Side-chain preferences of a minibinder directed at a Streptomyces hemerythrin domain-containing protein

The starting design was a helical minibinder of 66 residues, modelled against a hemerythrin domain-containing protein from Streptomyces (possibly a single domain of it). All structures and binding effects described here were computed, and none was measured.

Target sequence: MGHPYRLRPFRILRSAAADRAAALREFSALLVAHSEVEEDEVHPALRRYQNVDGDDVEHGVHEHEEADEALLALLEVKDARSEEWEEKLEALVTAVNHHVDEEERPLLNDTRENVADGRRAELGKAFREARAKHLDADCGSVDHVRELVG

Starting design: EEEEEEEEIEELLENFDKFSPLEKYFILFNIFVKITVFFLRGKMTPRMRKIKARFRKKEYKFLSSQ

A model of the two together, with the target as the first chain:
């Protein structure tokens, strides 16, 4: 079955309200899939190495929780043209930029420094397969994100 | 600042093919987030539009090869 999610390019639409809602749905799916696969595949692989800073892994999980909370808050705003939507968007952007800039780089460096080339290839394959599974399950839906936040 | 982010993205795209598949997923996510932020803040300059186009080509080629 040719699945559109595996070939789905990131789409950044026009800034009209409908375009924003569609862009947010795509962003939500990719953010959640990426974060979940990090926790499911990358974090366990890194915990096996004595050189890996456990704080890097735990801090990444905390940043995912903050991003999920900001994401849910935005997903629940009905009117994408409202000032509330803009305010929640900025909160989400802040949380996600913080995670990307301050947590993923150390995590990727830890993977490169500690995980051998063959193991990194295996991890990449597991990442690809898990990412596709999450995307196929509509992991960015508001219902699923609400479950992640609790 | 924005110029430093644009330069960082351009360097990542220039070197994209040299990364492992795992690294490519992280890099694509990283760049996607940054481009989305530029878009949603209304800061899609001509330079950023070229970056987005280049990103979409790398993304498509990589994802279709998986």
């Amino acid at each position: 079955m040719g699945h559109p999610y595996r070939l789905r390019p990131f789409r950044i639409l026009r800034s009209a309200a409908a375009d924003r809602a569609a862009a947010l749905r795509e962003f939500s799916a990719l953010l959640v899939a990426h974060s979940e696969v990090e926790e499911d595949e990358v974090h366990p692989a890194l915990r096996r190495y004595q050189n890996v800073d456990g704080d890097d892994v735990e801090h990444g999980v905390h940043e995912h929780e903050e991003a999920d909370e900001a994401l849910l808050a935005l997903l629940e705003v009905k009117d994408a043209r409202s000032e509330e939507w803009e305010e929640k968007l900025e909160a989400l952007v802040t949380a996600v930029n913080h995670h990307v800039d301050e947590e993923e780089r150390p995590l990727l460096n830890d993977t490169r420094e500690n995980v051998a080339d063959g193991r990194r290839a295996e991890l990449g394959k597991a990442f690809r397969e898990a990412r596709a599974k999450h995307l196929d399950a509509d992991c960015g839906s508001v219902d699923h994100v609400r479950e992640l936040v609790g | 600042e924005e110029e430093e982010e644009e330069e960082e993205i351009e360097e990542l795209l220039e070197n994209f093919d040299k990364f492992s598949p795992l690294e490519k997923y992280f890099i694509l996510f990283n760049i996607f987030v940054k481009i989305t932020v530029f878009f949603l803040r209304g800061k899609m300059t001509p330079r950023m539009r070229k970056i987005k186009a280049r990103f979409r080509k790398k993304e498509y080629k990589f994802l279709s090869s998986q």

The binder lay with its second helix along a largely helical face of the target. Near the beginning of that helix, binder Leu22, Tyr25 and Phe26 gathered around target Phe127. Further along, binder Phe29, Phe32, Val33, Val37 and Leu40 covered a stretch that included target Phe27, Leu31, Leu89, Val93, Val96 and Val100. Binder Glu8, Lys34 and Arg41 formed salt bridges with target Arg105, Asp101 and Glu90, respectively. Each round altered the running best and was judged against it.

(1) Glutamine in place of binder Glu8 was predicted to be tolerated, ranking about level with the starting design. The glutamate, in the first helix, had paired with target Arg105, whereas the neutral amide found no lasting partner. This salt bridge therefore seemed to contribute little. The starting design remained the running best.

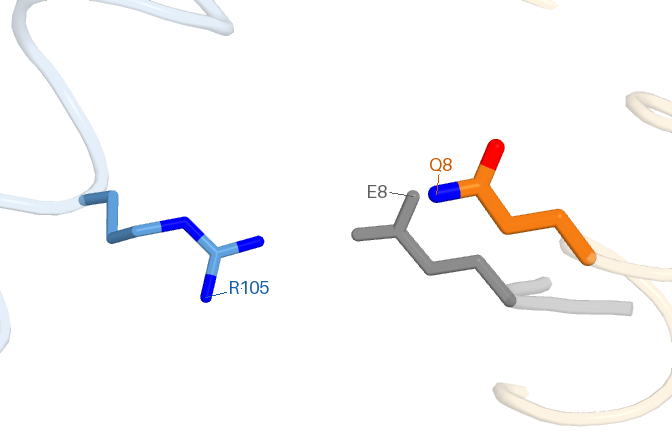
Glutamine in place of binder Glu8 beside target Arg105, with the old side chain in gray, the new one in orange and target residues in blue. These views use one predicted model apiece and draw its polar contacts as dashes; some don't hold up in repeat predictions, and the text doesn't count them.

(2) Lysine in place of binder Tyr25 ranked lower. The tyrosine had rested against target Phe127, Arg128 and Arg131, and with lysine the complex could not be modelled reliably. An aromatic ring can lie against both a phenyl group and arginine side chains, while lysine would bring positive charge to an already positive patch. This may account for the result, and Tyr25 was kept.

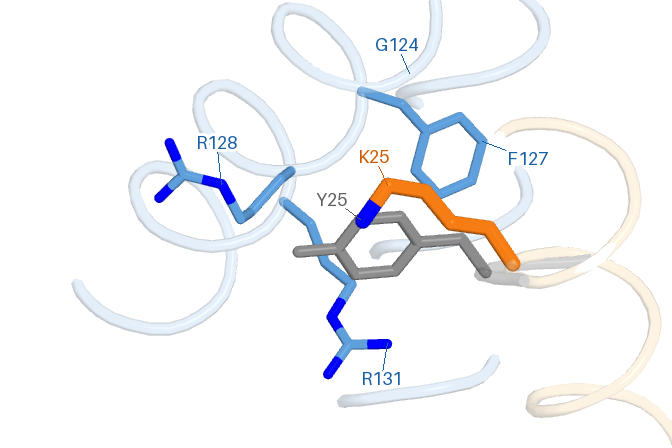
Lysine in place of binder Tyr25, shown with target Phe127, Arg128 and Arg131.

(3) Asparagine in place of binder Phe29 left the ranking essentially unchanged. The phenylalanine had reached target Leu31, His34 and Val100, but the shorter, polar side chain touched only His34. The contacts did not explain why this loss of hydrophobic surface cost so little. The substitution was not carried forward.

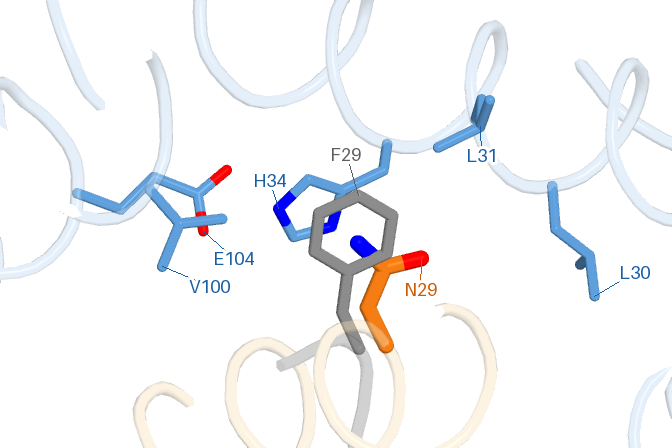
Asparagine in place of binder Phe29, shown with target Leu31, His34 and Val100.

(4) With tyrosine in place of binder Phe26, the design was predicted to bind far better. The ring kept its position among target His34, Glu38, Glu104, Leu108 and Phe127, and the added hydroxyl formed a hydrogen bond to Glu38. Some contacts shifted elsewhere, but the likeliest explanation was that tyrosine satisfied both the nonpolar and the acidic parts of this pocket. The variant became the running best.

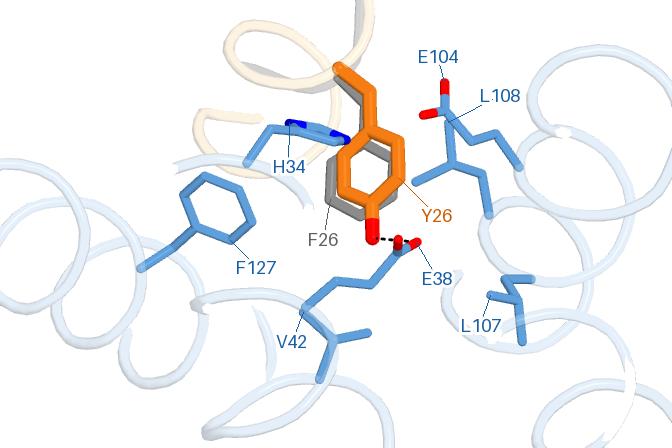
Tyrosine in place of binder Phe26, among target His34, Glu38, Glu104, Leu108 and Phe127.

(5) Phenylalanine in place of binder Gln66 was predicted to be damaging. Both side chains, at the binder's C-terminus, lay against target Arg128, so the contacts offered no clear reason for the decline. The ring gained no new partner, and the glutamine was retained.

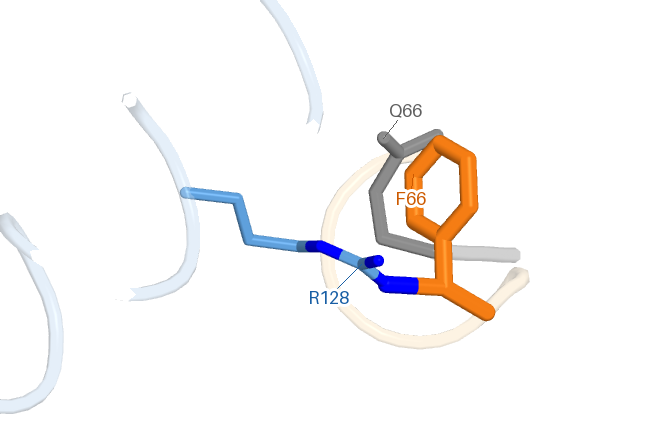
Phenylalanine in place of binder Gln66, next to target Arg128.

(6) Lysine in place of binder Tyr26 ranked far lower. It formed salt bridges with target Glu38 and Glu104 and still touched Leu108, but the ring's contacts with His34 and Phe127 were gone. Charge pairing apparently could not compensate for the missing aromatic surface, perhaps because a charged group is costly to withdraw from water. Tyr26 stayed.

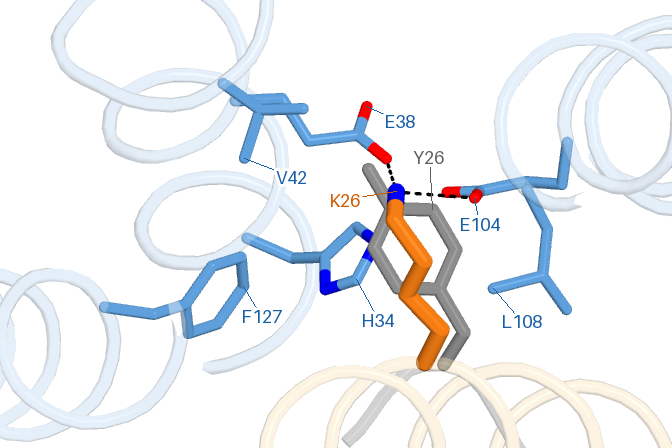
Lysine in place of binder Tyr26, shown with target His34, Glu38, Glu104, Leu108 and Phe127.

(7) Arginine in place of binder Tyr26 was expected to reduce affinity sharply. It too paired with target Glu38 and Glu104, while losing the contacts with His34, Leu108 and Phe127. Together, the two basic residues suggested that this pocket needed a ring to fill it more than a charge to complement it. The running best was unchanged.

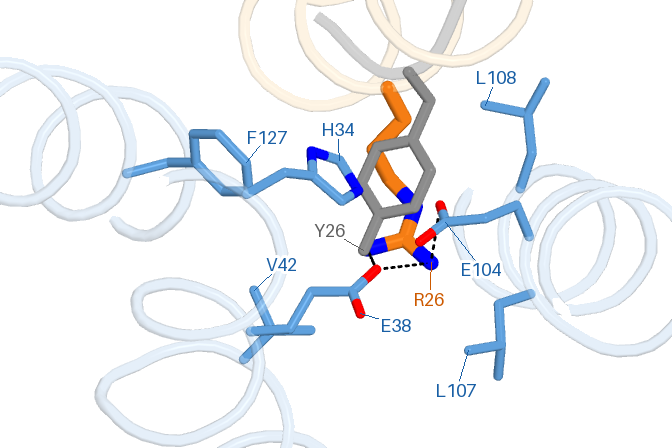
Arginine in place of binder Tyr26, shown with target Glu38, Glu104, Leu108 and Phe127.

(8) Aspartate in place of binder Ser20 was predicted to be advantageous. The serine, in the loop leading into the second helix, had made no persistent contact with the target. The aspartate formed a salt bridge with target Arg120, which probably extended the interface at its edge without disturbing the existing packing. Asp20 joined Tyr26 in the running best.

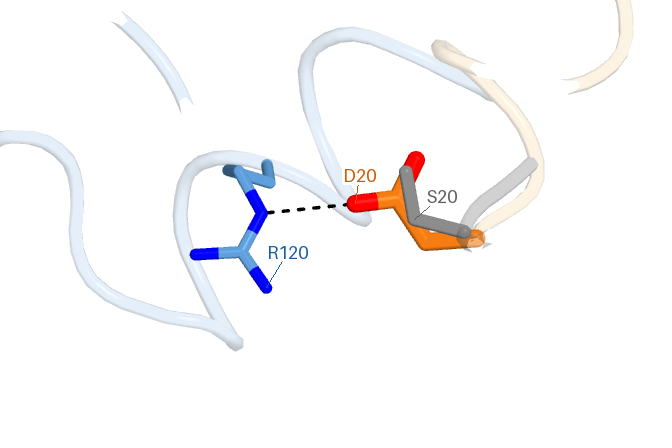
Aspartate in place of binder Ser20, beside target Arg120.

(9) Four binder substitutions came together: phenylalanine in place of Leu22, threonine in place of Val37, histidine in place of Leu40 and isoleucine in place of Leu63. The combination ranked higher. Phe22 kept the leucine's contacts with target Leu123 and Phe127 and also reached Val42, Leu107 and Thr111, consistent with a hydrophobic recess that had room for a larger group. Thr37 exchanged contact with target Val93 for a hydrogen bond to Asn97. His40 stayed against target Leu89 and gave up Arg20 and Trp85, forming hydrogen bonds to Glu86 and Glu90 instead. Ile63, like the leucine before it, only grazed target Arg131. Fuller packing and new polar pairing may both have helped, but no single substitution could be credited. All four were carried forward.

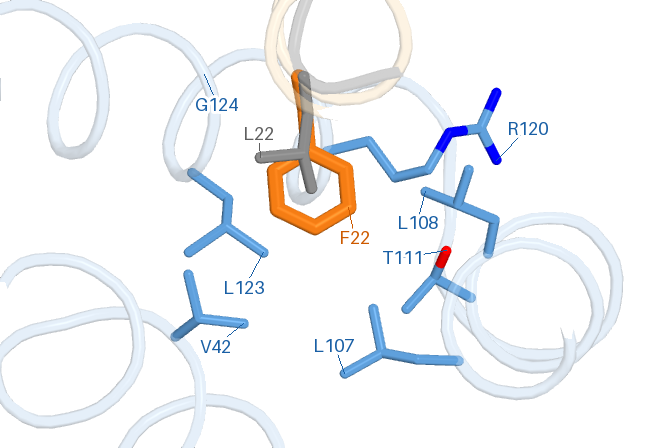
Phenylalanine in place of binder Leu22, shown with target Val42, Leu107, Thr111 and Leu123.

(10) A binder with arginine in place of Glu8, serine in place of Tyr25, aspartate in place of Asn30 and valine in place of Phe32 was predicted to bind worse. Arg8 brought a like charge close to target Arg105, where there had been a salt bridge. Ser25 retained target Phe127 but lost Arg128 and Arg131. Asp30 traded a hydrogen bond to target Glu104 for a salt bridge with Arg105, and Val32 kept target Phe27 and Leu30 but no longer reached Glu26. Repulsion and the loss of two aromatic rings were plausible causes, although their effects could not be separated. None of the four was adopted.

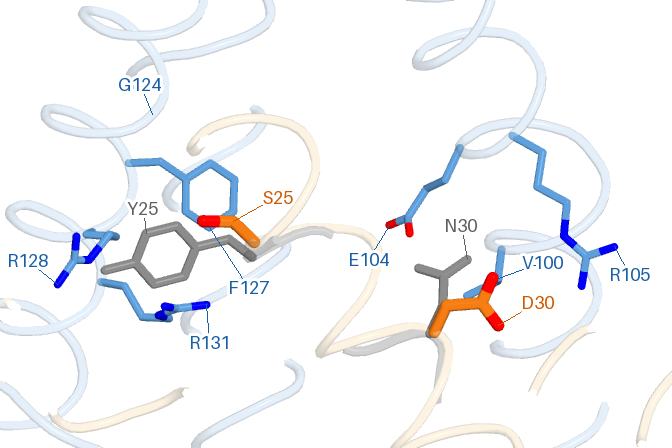
Serine in place of binder Tyr25 and aspartate in place of binder Asn30, shown with target Glu104, Arg105, Phe127, Arg128 and Arg131.

(11) Asparagine in place of binder Val33 was expected to reduce affinity. Valine had fitted against target Val96, Asn97 and Val100, whereas asparagine touched only Val96. Nearby, binder Asn30 lost its hydrogen bond to target Glu104, and binder Lys34 lost its links to target Asn97 and Asp101. A polar amide probably suited this mostly nonpolar patch poorly and loosened the middle of the helix. Val33 was kept.

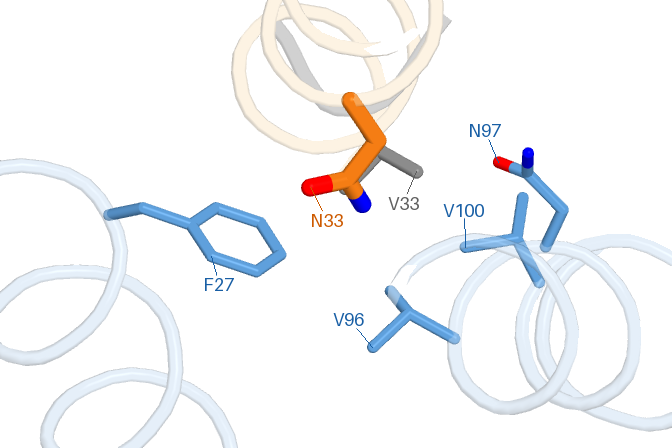
Asparagine in place of binder Val33, shown with target Val96, Asn97 and Val100.

(12) Tryptophan in place of Tyr26, glutamine in place of Phe29, proline in place of Lys34 and leucine in place of Ile63 together made the binder rank far lower. No dependable binding geometry emerged, so new contacts could not be assigned. Tryptophan may have been too large for the pocket at target Glu38, and glutamine removed a ring from beside target Leu31 and Val100. Proline could not reproduce the lysine's salt bridge to target Asp101 and tends to distort helices. The responsible substitution remained unidentified, and the running best stood.

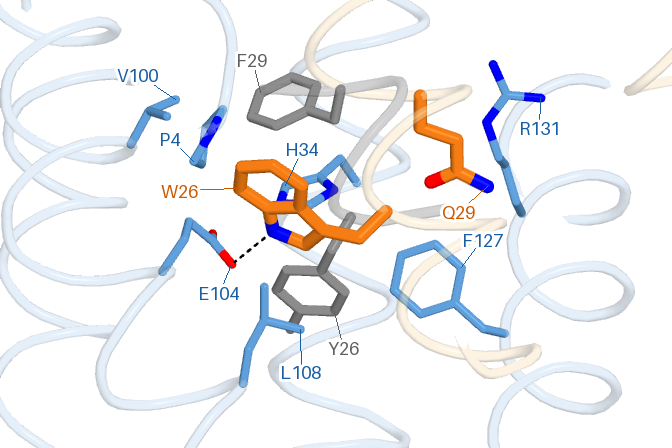
Tryptophan in place of binder Tyr26 and glutamine in place of binder Phe29, shown with target His34, Val100, Glu104 and Phe127.

(13) Arginine in place of binder Asn30 was predicted to be tolerated, with no clear change in rank. Asparagine had touched target Val100 and hydrogen-bonded to Glu104. Arginine instead bonded to the backbone of Val100 and paired with target Asp101, but it also approached the positive charge of Arg105. These gains and losses may have cancelled, and Asn30 remained.

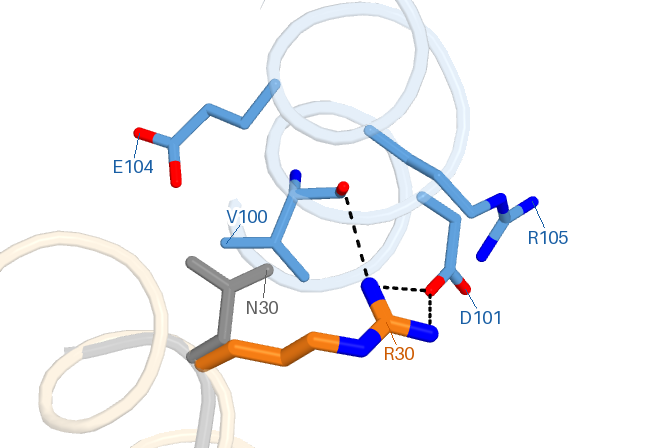
Arginine in place of binder Asn30, shown with target Val100, Asp101, Glu104 and Arg105.

(14) The binder carrying tryptophan in place of Glu8, methionine in place of Phe22, aspartate in place of Tyr26 and tyrosine in place of Lys34 was predicted to bind far worse. Its position on the target was uncertain. Aspartate was a reasonable suspect, since it removed the ring from a pocket lined by target Glu38 and Glu104 and would be repelled by both. However, the variant also lacked the Phe22 ring and the charges that had paired with target Arg105 and Asp101, so the cause was not isolated. It was discarded.

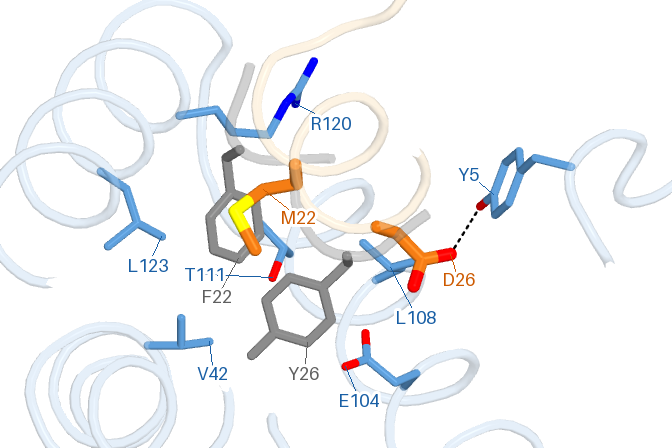
Methionine in place of binder Phe22 and aspartate in place of binder Tyr26, shown with target Val42, Glu104, Leu108, Thr111 and Leu123.

(15) Lysine in place of binder Arg41 ranked lower. The salt bridge with target Glu90 persisted, and binder Thr37 gained a contact with target Val93, so the contacts did not explain the result. Arginine's broader guanidinium group may simply have engaged the carboxylate better. Arg41 was retained.

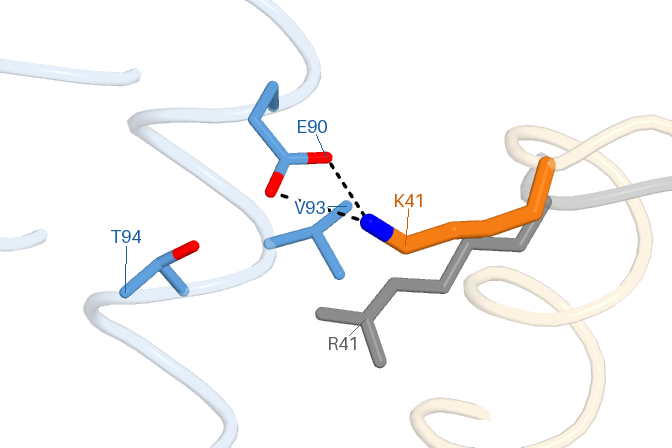
Lysine in place of binder Arg41, shown with target Glu90, Val93 and Thr94.

(16) Leucine in place of Phe22, phenylalanine in place of Tyr26, valine in place of Thr37 and leucine in place of His40 restored four of the binder's starting residues, and the set was predicted to be damaging. Leu22 no longer reached target Val42, Leu107 or Thr111. Phe26 still occupied its pocket but lacked the hydrogen bond to target Glu38. Val37 and Leu40 resumed their earlier contacts, giving up the hydrogen bonds to target Asn97, Glu86 and Glu90. The result agreed with rounds 4 and 9 without apportioning the effect, and the running best was kept.

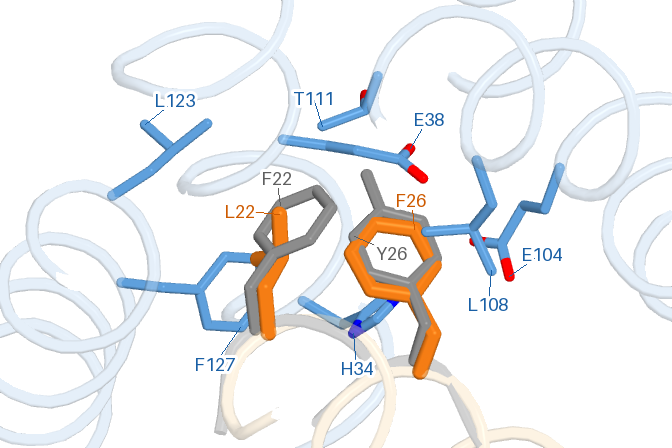
Phenylalanine in place of binder Tyr26 and leucine in place of binder Phe22, shown with target His34, Glu38, Thr111, Leu123 and Phe127.

The best design overall was the one reached in round 9. It differed from the start by Asp20, Phe22, Tyr26, Thr37, His40 and Ile63, ranked far higher, and had a confidently predicted interface.

Final design: EEEEEEEEIEELLENFDKFDPFEKYYILFNIFVKITTFFHRGKMTPRMRKIKARFRKKEYKFISSQ

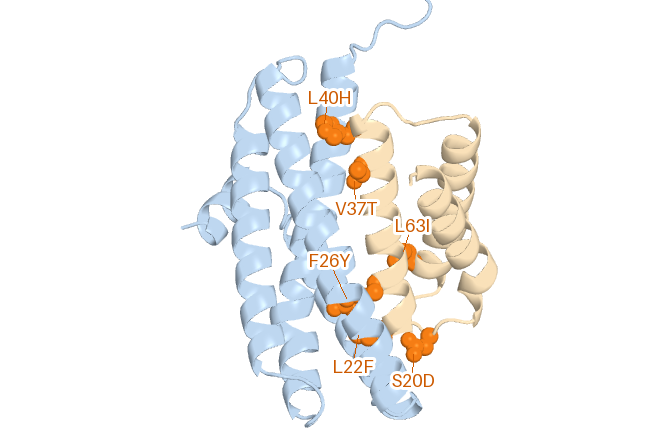
The whole final complex, with the target in pale blue, the binder in pale orange and the side chains that differ from the start as orange spheres.

Against this target, the predictions favored an interface carried by the binder's second helix, with aromatic residues clustered around target Phe127. The clearest preference was for tyrosine at binder position 26, where a ring filled the pocket and a hydroxyl reached target Glu38. They also favored tyrosine at position 25 beside target Arg128 and Arg131, nonpolar valine at 33 against target Val96 and Val100, aspartate at 20 opposite target Arg120, and arginine at 41 opposite target Glu90. Phenylalanine at 22 and hydrogen-bonding side chains at 37 and 40 were supported only as a group, while positions 8, 29 and 30 each tolerated a single substitution. The predictions argued against basic residues at 26, even when they formed salt bridges, and against lysine at 25 or 41, asparagine at 33 and phenylalanine at 66.